The target was a HEAT repeat-containing protein from Bacillaceae.

Target sequence: MKYEEIENNNNDYFIEQINSKDKENVVKGLLGLALYGSGFEFIQDTLVKFSKNEDENIRGIAILGFGHIARLYGKIDKDVVIPIVQNGLKKTKAKLLKDNQPQP

Starting nanobody sequence: EVKLVESGGGLVQPGGSLRLSCAASGRSISDEIVGWYRQTPGKQRDLVAGIYFKGITRYGDSVKGRFTISRDNTKNTVYLQMNSLKPEDTAVYYCAAIGDSSGTGVPRWYWGQGTQVTVSS

All structures described here, and every gain, loss or absence of change in binding, were computed rather than measured.

## Candidate 1: V106L

The swap V106L lengthened a side chain in the binder's CDR3 that had rested against target F50 (numbering is sequential along each chain). It likely favored complex formation, and the candidate became the parent, the design on which further swaps were made. L106 lightly brushed target S20, V26, N53 and I58, so its longer reach may have helped it occupy this partly hydrophobic patch.

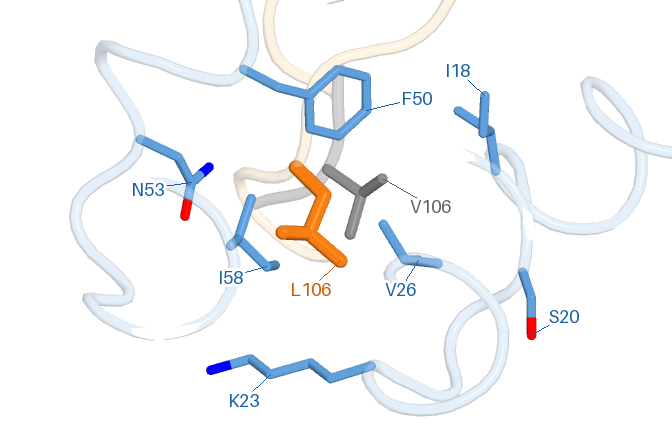
V106L, with the old side chain in gray, the new one in orange, and target residues including S20, V26, F50, N53 and I58 in blue. Here and below, any dashes link polar atoms that lie close in one sampled model; a bond that most other predictions lack is treated as absent in the text.

## Candidate 2: I33T

In CDR1, I33T placed a smaller, polar residue where isoleucine had packed against target D45 and V48. On evaluation, this binder was predicted to bind more weakly than the parent and was set aside. T33 only grazed D45, and binder R58 no longer packed against target D77. Threonine probably offered too little nonpolar surface to cover V48.

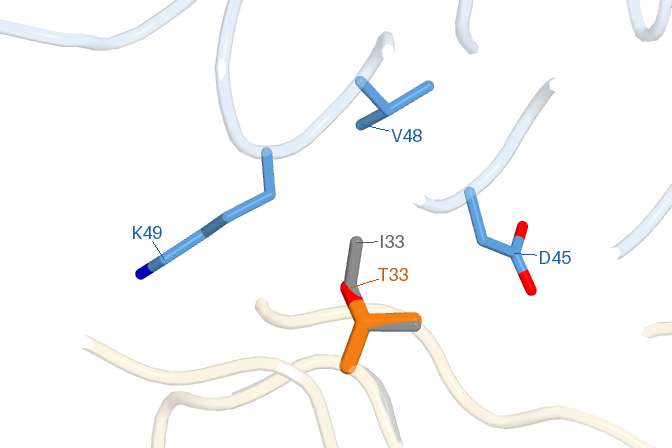
I33T beside target D45, V48 and K49.

## Candidate 3: R58Y

R58Y replaced a CDR2 arginine that formed salt bridges with target D45 and D77 and also lay against the latter. Benchmarked against the parent, the variant ranked far lower for predicted binding. It could not be placed reliably on the target, but the loss of a positive charge beside these carboxylates was a plausible cause.

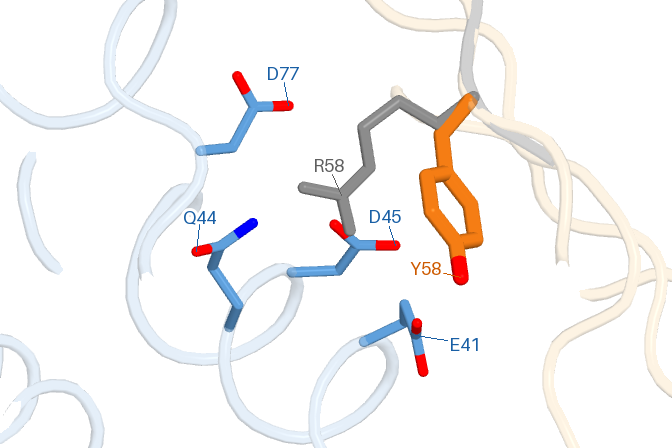
R58Y laid onto the parent's pose, near target E41, Q44, D45 and D77.

## Candidate 4: R58K

R58K exchanged the same arginine, the partner of target D45 and D77, for another cation. The swap was predicted to hurt binding severely. K58 kept the salt bridge and packing with D77 but lost D45. Charge alone thus appeared insufficient, and arginine's longer reach and broad guanidinium group were probably needed to engage D45.

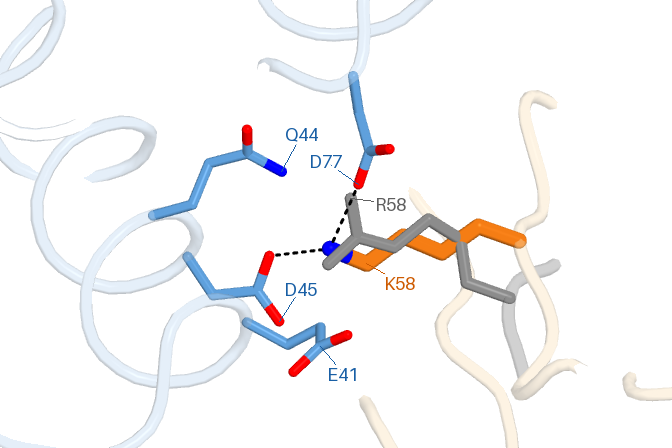
R58K with target E41, Q44, D45 and D77.

## Candidate 5: P107M

In CDR3, P107M substituted a flexible side chain for a proline seated against target K49 and F50. The modelled complex was probably far looser than that of the parent. No dependable binding geometry emerged. Proline restricts the backbone, and here it may have held the loop in shape while supplying a compact packing surface.

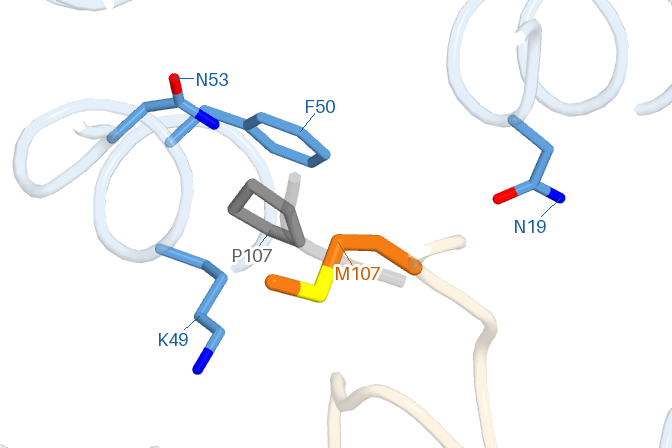
P107M among target N19, K49, F50 and N53.

## Candidate 6: I98L

I98L moved the branch point of a CDR3 side chain that contacted target T46 and K49. The swap likely disfavored complex formation, and by a wide margin. L98 touched the same residues, so the contacts did not explain the result. A preference for isoleucine's β-branched shape remained one possibility.

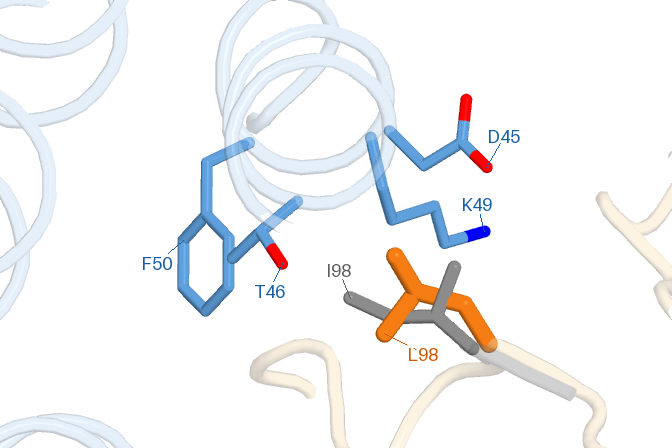
I98L next to target D45, T46, K49 and F50.

## Candidate 7: I33R/I98D

I33R/I98D introduced charges in place of binder I33, which lay against target D45 and V48, and binder I98, which lay against target T46 and K49. When evaluated, this binder was expected to bind far more weakly than the parent. Its position on the target was uncertain. Burying charges where hydrocarbon had packed may have cost more than any pairing with D45 or K49 could repay, although this candidate did not separate the swaps.

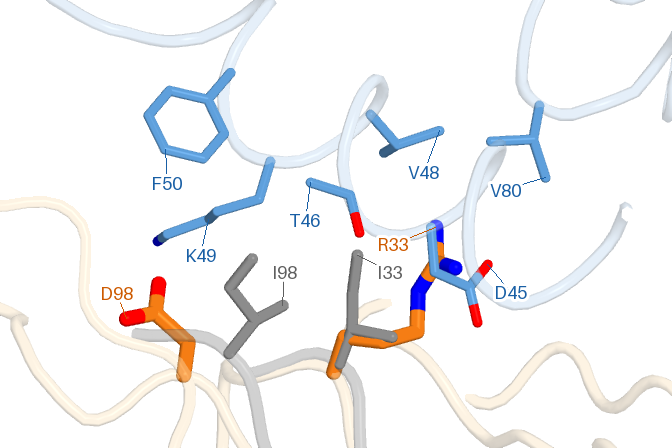
I33R/I98D superimposed on the parent's pose, with target D45, T46, V48 and K49 among the residues drawn.

## Candidate 8: I33W

I33W put a large aromatic ring at the CDR1 position facing target D45 and V48. Compared with the parent, the variant ranked far lower for computed binding. The model gave no trustworthy arrangement of the complex. Together with I33T, this suggested a site suited to a medium-sized aliphatic residue, with too little room for an indole.

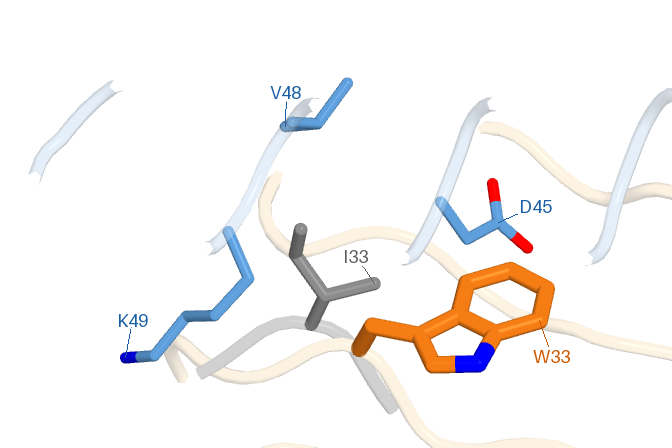
I33W alongside target D45, V48 and K49.

## Candidate 9: I56V

I56V trimmed a carbon from a CDR2 residue that leaned on target V80. The swap made no appreciable difference to predicted binding, and the parent was retained. V56 made only glancing contact with target D79 and V80, which implied that the isoleucine's closer packing had contributed little.

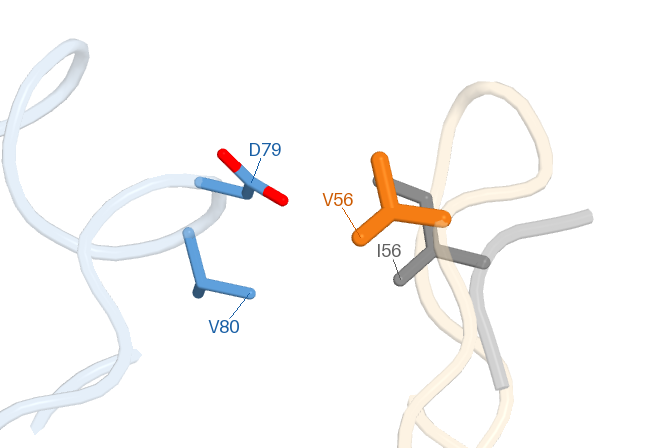
I56V near target D79 and V80.

## Candidate 10: W109S

W109S removed a CDR3 indole that packed against target F42 and D45 and formed a hydrogen bond to target T46. By the model's estimate, binding was probably much looser than in the parent. The candidate had no well-defined binding mode. Serine was presumably too short either to cover F42 or to bring its hydroxyl to T46.

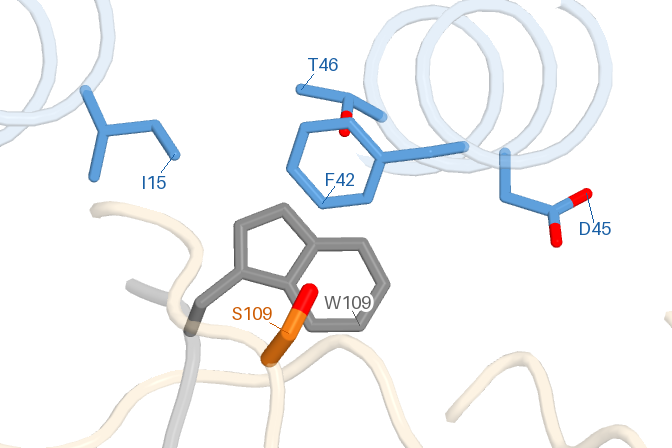
W109S with target I15, F42, D45 and T46.

## Candidate 11: P107L

P107L placed a branched aliphatic residue at the binder proline that met target K49 and F50. It likely weighed heavily against complex formation. New contacts could not be assigned with confidence. Since methionine had fared similarly, hydrophobicity seemed unable to substitute for proline's compact ring and backbone constraint.

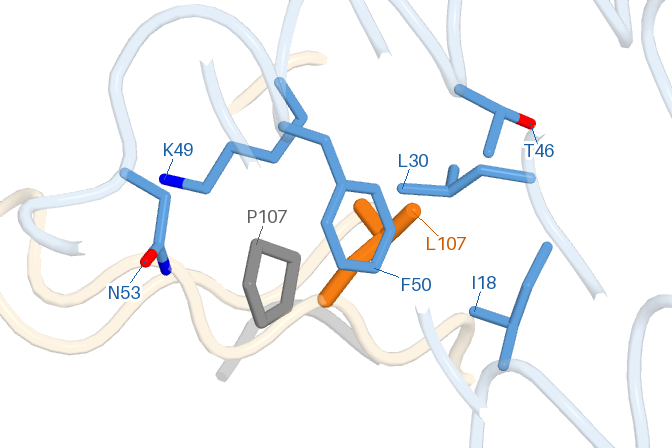
P107L overlaid on the parent's pose, near target residues including T46, K49, F50 and N53.

## Candidate 12: E32K

E32K reversed the charge of a CDR1 glutamate that had paired with target K49 in the starting design but made no persistent contact in the parent. Evaluation predicted that this binder would bind far more weakly than the parent. No reliable complex was obtained, and the parent's contacts did not account for so large an effect. Repulsion between the new lysine and nearby K49 may have contributed.

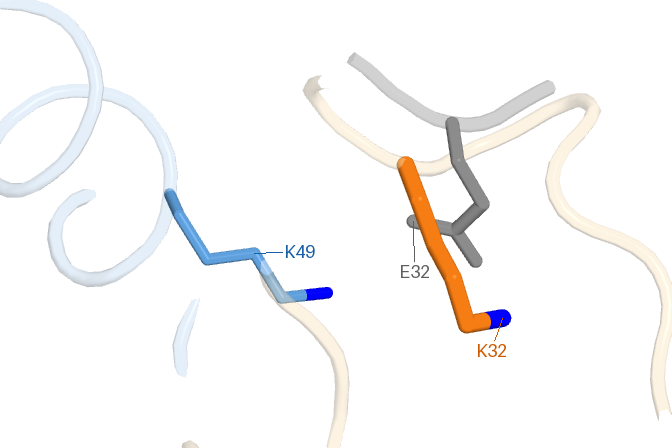
E32K and target K49.

## Candidate 13: F53E/I56K

F53E/I56K changed two hydrophobic CDR2 residues: F53, which lay along target K52, and I56, which touched target V80. Set against the parent, the variant ranked higher for predicted binding, and both swaps were carried forward alongside V106L. E53 formed a salt bridge with K52, while K56 formed one with target D79 and packed against D79 and V80. Binder R58 meanwhile lost its packing and salt bridge with target D77. The added charge complementarity probably outweighed that loss, though neither swap could be credited alone.

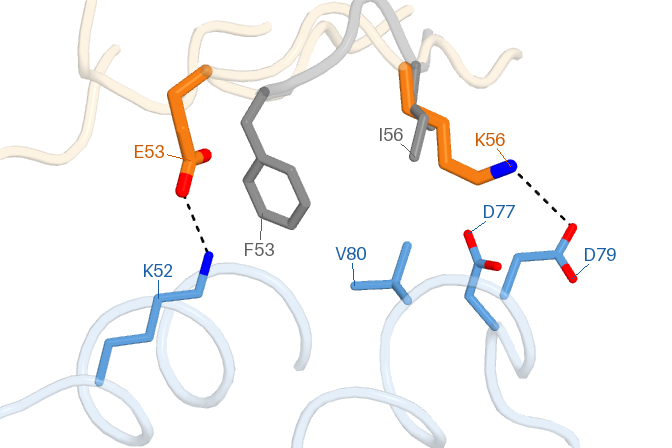
F53E/I56K with target K52, D77, D79 and V80.

## Candidate 14: I98D

I98D, now without an accompanying swap, put a carboxylate where the binder's isoleucine packed against target T46 and K49. It was computed to hurt binding greatly. The candidate could not be positioned with any certainty. Aspartate probably sacrificed nonpolar packing and was costly to desolvate, even beside a lysine. Given the I98L result, both shape and hydrophobicity appeared to matter here.

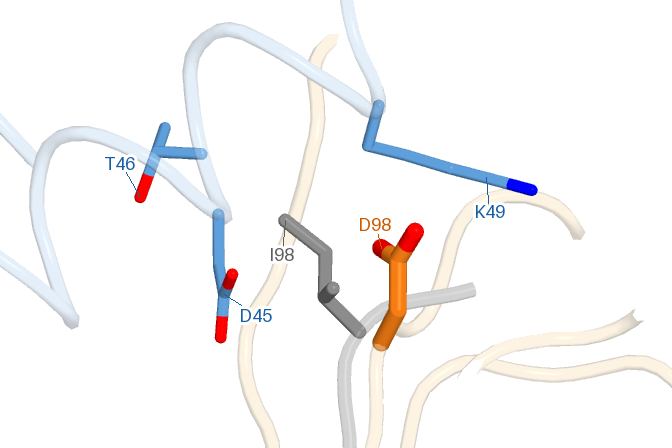
I98D laid onto the parent's pose, beside target D45, T46 and K49.

## Candidate 15: L106H

L106H introduced a polar aromatic ring in place of the CDR3 leucine, which only skimmed target S20, V26, F50, N53 and I58. The predicted complex was probably tighter than that of the parent, and this candidate became the new parent. H106 packed against V26 and F50 and formed a hydrogen bond to the backbone of target I18. Elsewhere, binder I33 gained contact with target K49, and binder Y52 traded its hydrogen bond to target D45 for packing and a hydrogen bond with target D77. The imidazole may have suited the site by combining a flat packing face with a polar anchor unavailable to valine or leucine.

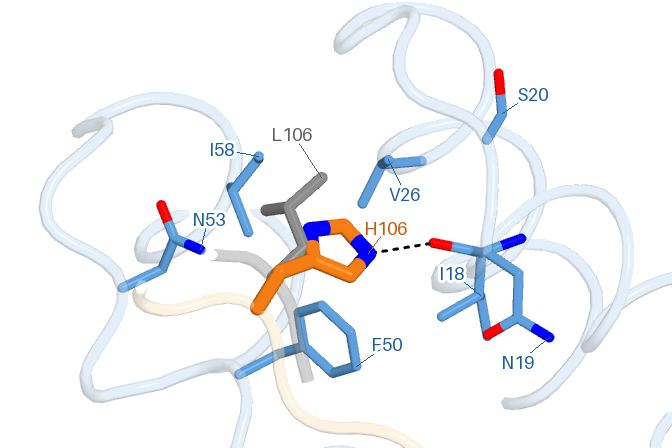
L106H amid target residues including I18, V26, F50 and N53.

## Candidate 16: E32D/R58Y

E32D/R58Y shortened binder E32, which was in marginal contact with target K49, and replaced binder R58, which retained its salt bridge to target D45. The pair likely disfavored complex formation strongly. Neither new side chain could be located reliably. R58Y alone had been highly unfavorable in an earlier parent and could have explained the result, leaving the effect of E32D unresolved.

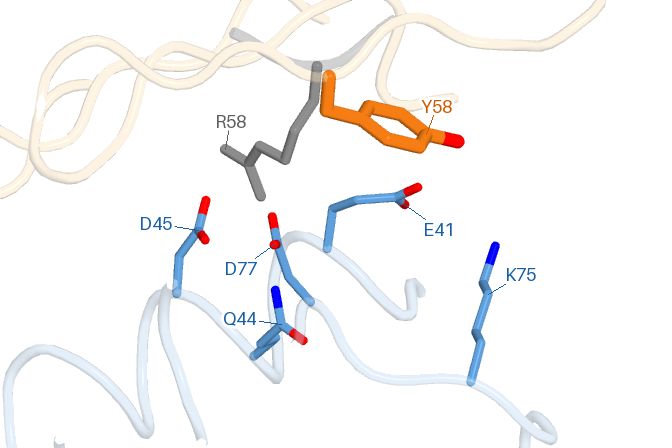
R58Y superimposed on the parent's pose, with target E41, Q44, D45, K75 and D77.

## Candidate 17: W109Y

W109Y offered a smaller aromatic residue in place of the binder tryptophan that covered target F42 and D45 and hydrogen-bonded to target T46. Once evaluated, this binder was predicted to bind much more weakly than the parent. Its orientation on the target remained undetermined. Considered with W109S, the result suggested that the site depended on the indole's particular size and hydrogen-bonding geometry.

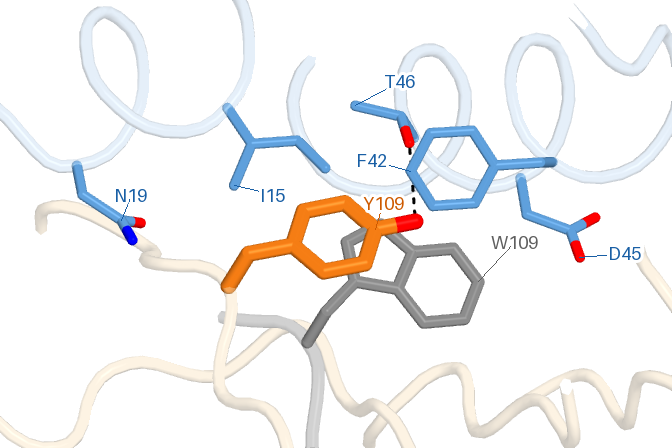
W109Y near target I15, N19, F42, D45 and T46.

## Candidate 18: H106W

H106W enlarged the CDR3 ring that bonded to the backbone of target I18 and rested on target V26 and F50. Benchmarked against the parent, the variant ranked lower for predicted binding, so histidine was kept. W106 packed against V26 and F50 as well as target N53 and I58, but the backbone hydrogen bond was absent, and binder Y52 lost its packing with target D77. Broader contact apparently did not compensate for a well-placed polar interaction.

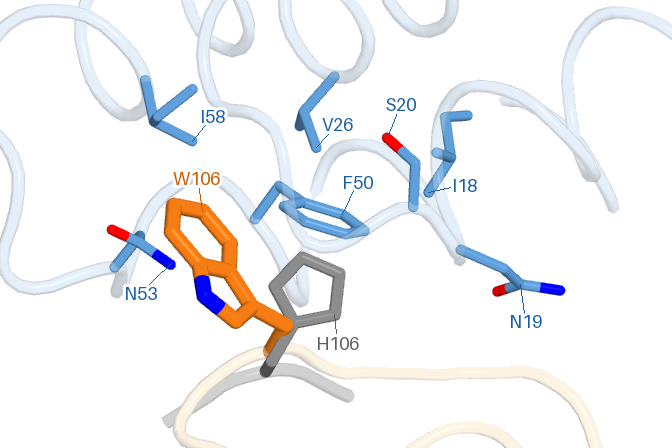
H106W with target residues including I18, V26, F50, N53 and I58.

## The preferred design and its interface

The best design was candidate 15, which carried F53E/I56K/V106H relative to the starting nanobody. It ranked far above the start for predicted binding, and its interface was modelled with confidence.

Final sequence: EVKLVESGGGLVQPGGSLRLSCAASGRSISDEIVGWYRQTPGKQRDLVAGIYEKGKTRYGDSVKGRFTISRDNTKNTVYLQMNSLKPEDTAVYYCAAIGDSSGTGHPRWYWGQGTQVTVSS

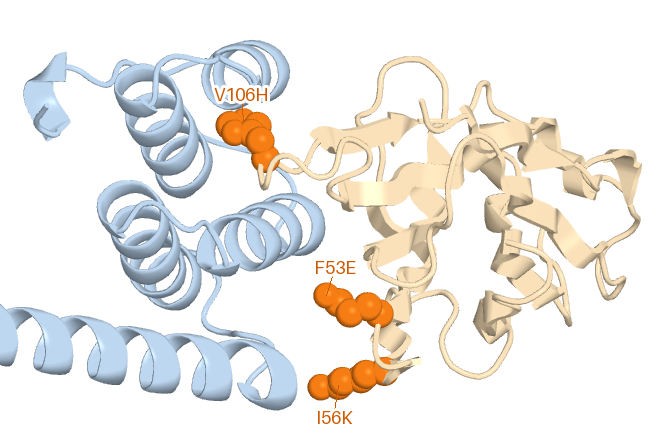
The whole final complex, with the target in pale blue, the binder in pale orange and the side chains that differ from the start as orange spheres.

The predictions favored a closely fitted core over the helical target surface from E41 to F50. This core comprised binder I33 against target D45, V48 and K49, binder I98 against T46 and K49, binder P107 against K49 and F50, and binder W109 against F42 and D45 with a hydrogen bond to T46. Every replacement tried at these positions lowered predicted binding, including the conservative I98L and W109Y. The binder's framework residues Y37, L47 and W111 also met this surface but were not varied.

Around the core, the predictions favored complementary polar side chains. Arginine at binder position 58 paired with target D45. Glutamate at 53 and lysine at 56, tested only together, faced the target's basic K49 and K52 and its acidic D77 and D79, respectively. At binder position 106, histidine was preferred, probably because it both packed against V26 and F50 and reached the target backbone at I18. On the binder, the computed results argued against resizing the isoleucine at 33, reshaping or charging the one at 98, giving up P107 or W109, replacing R58 even with lysine, and placing a lysine at 32 near target K49.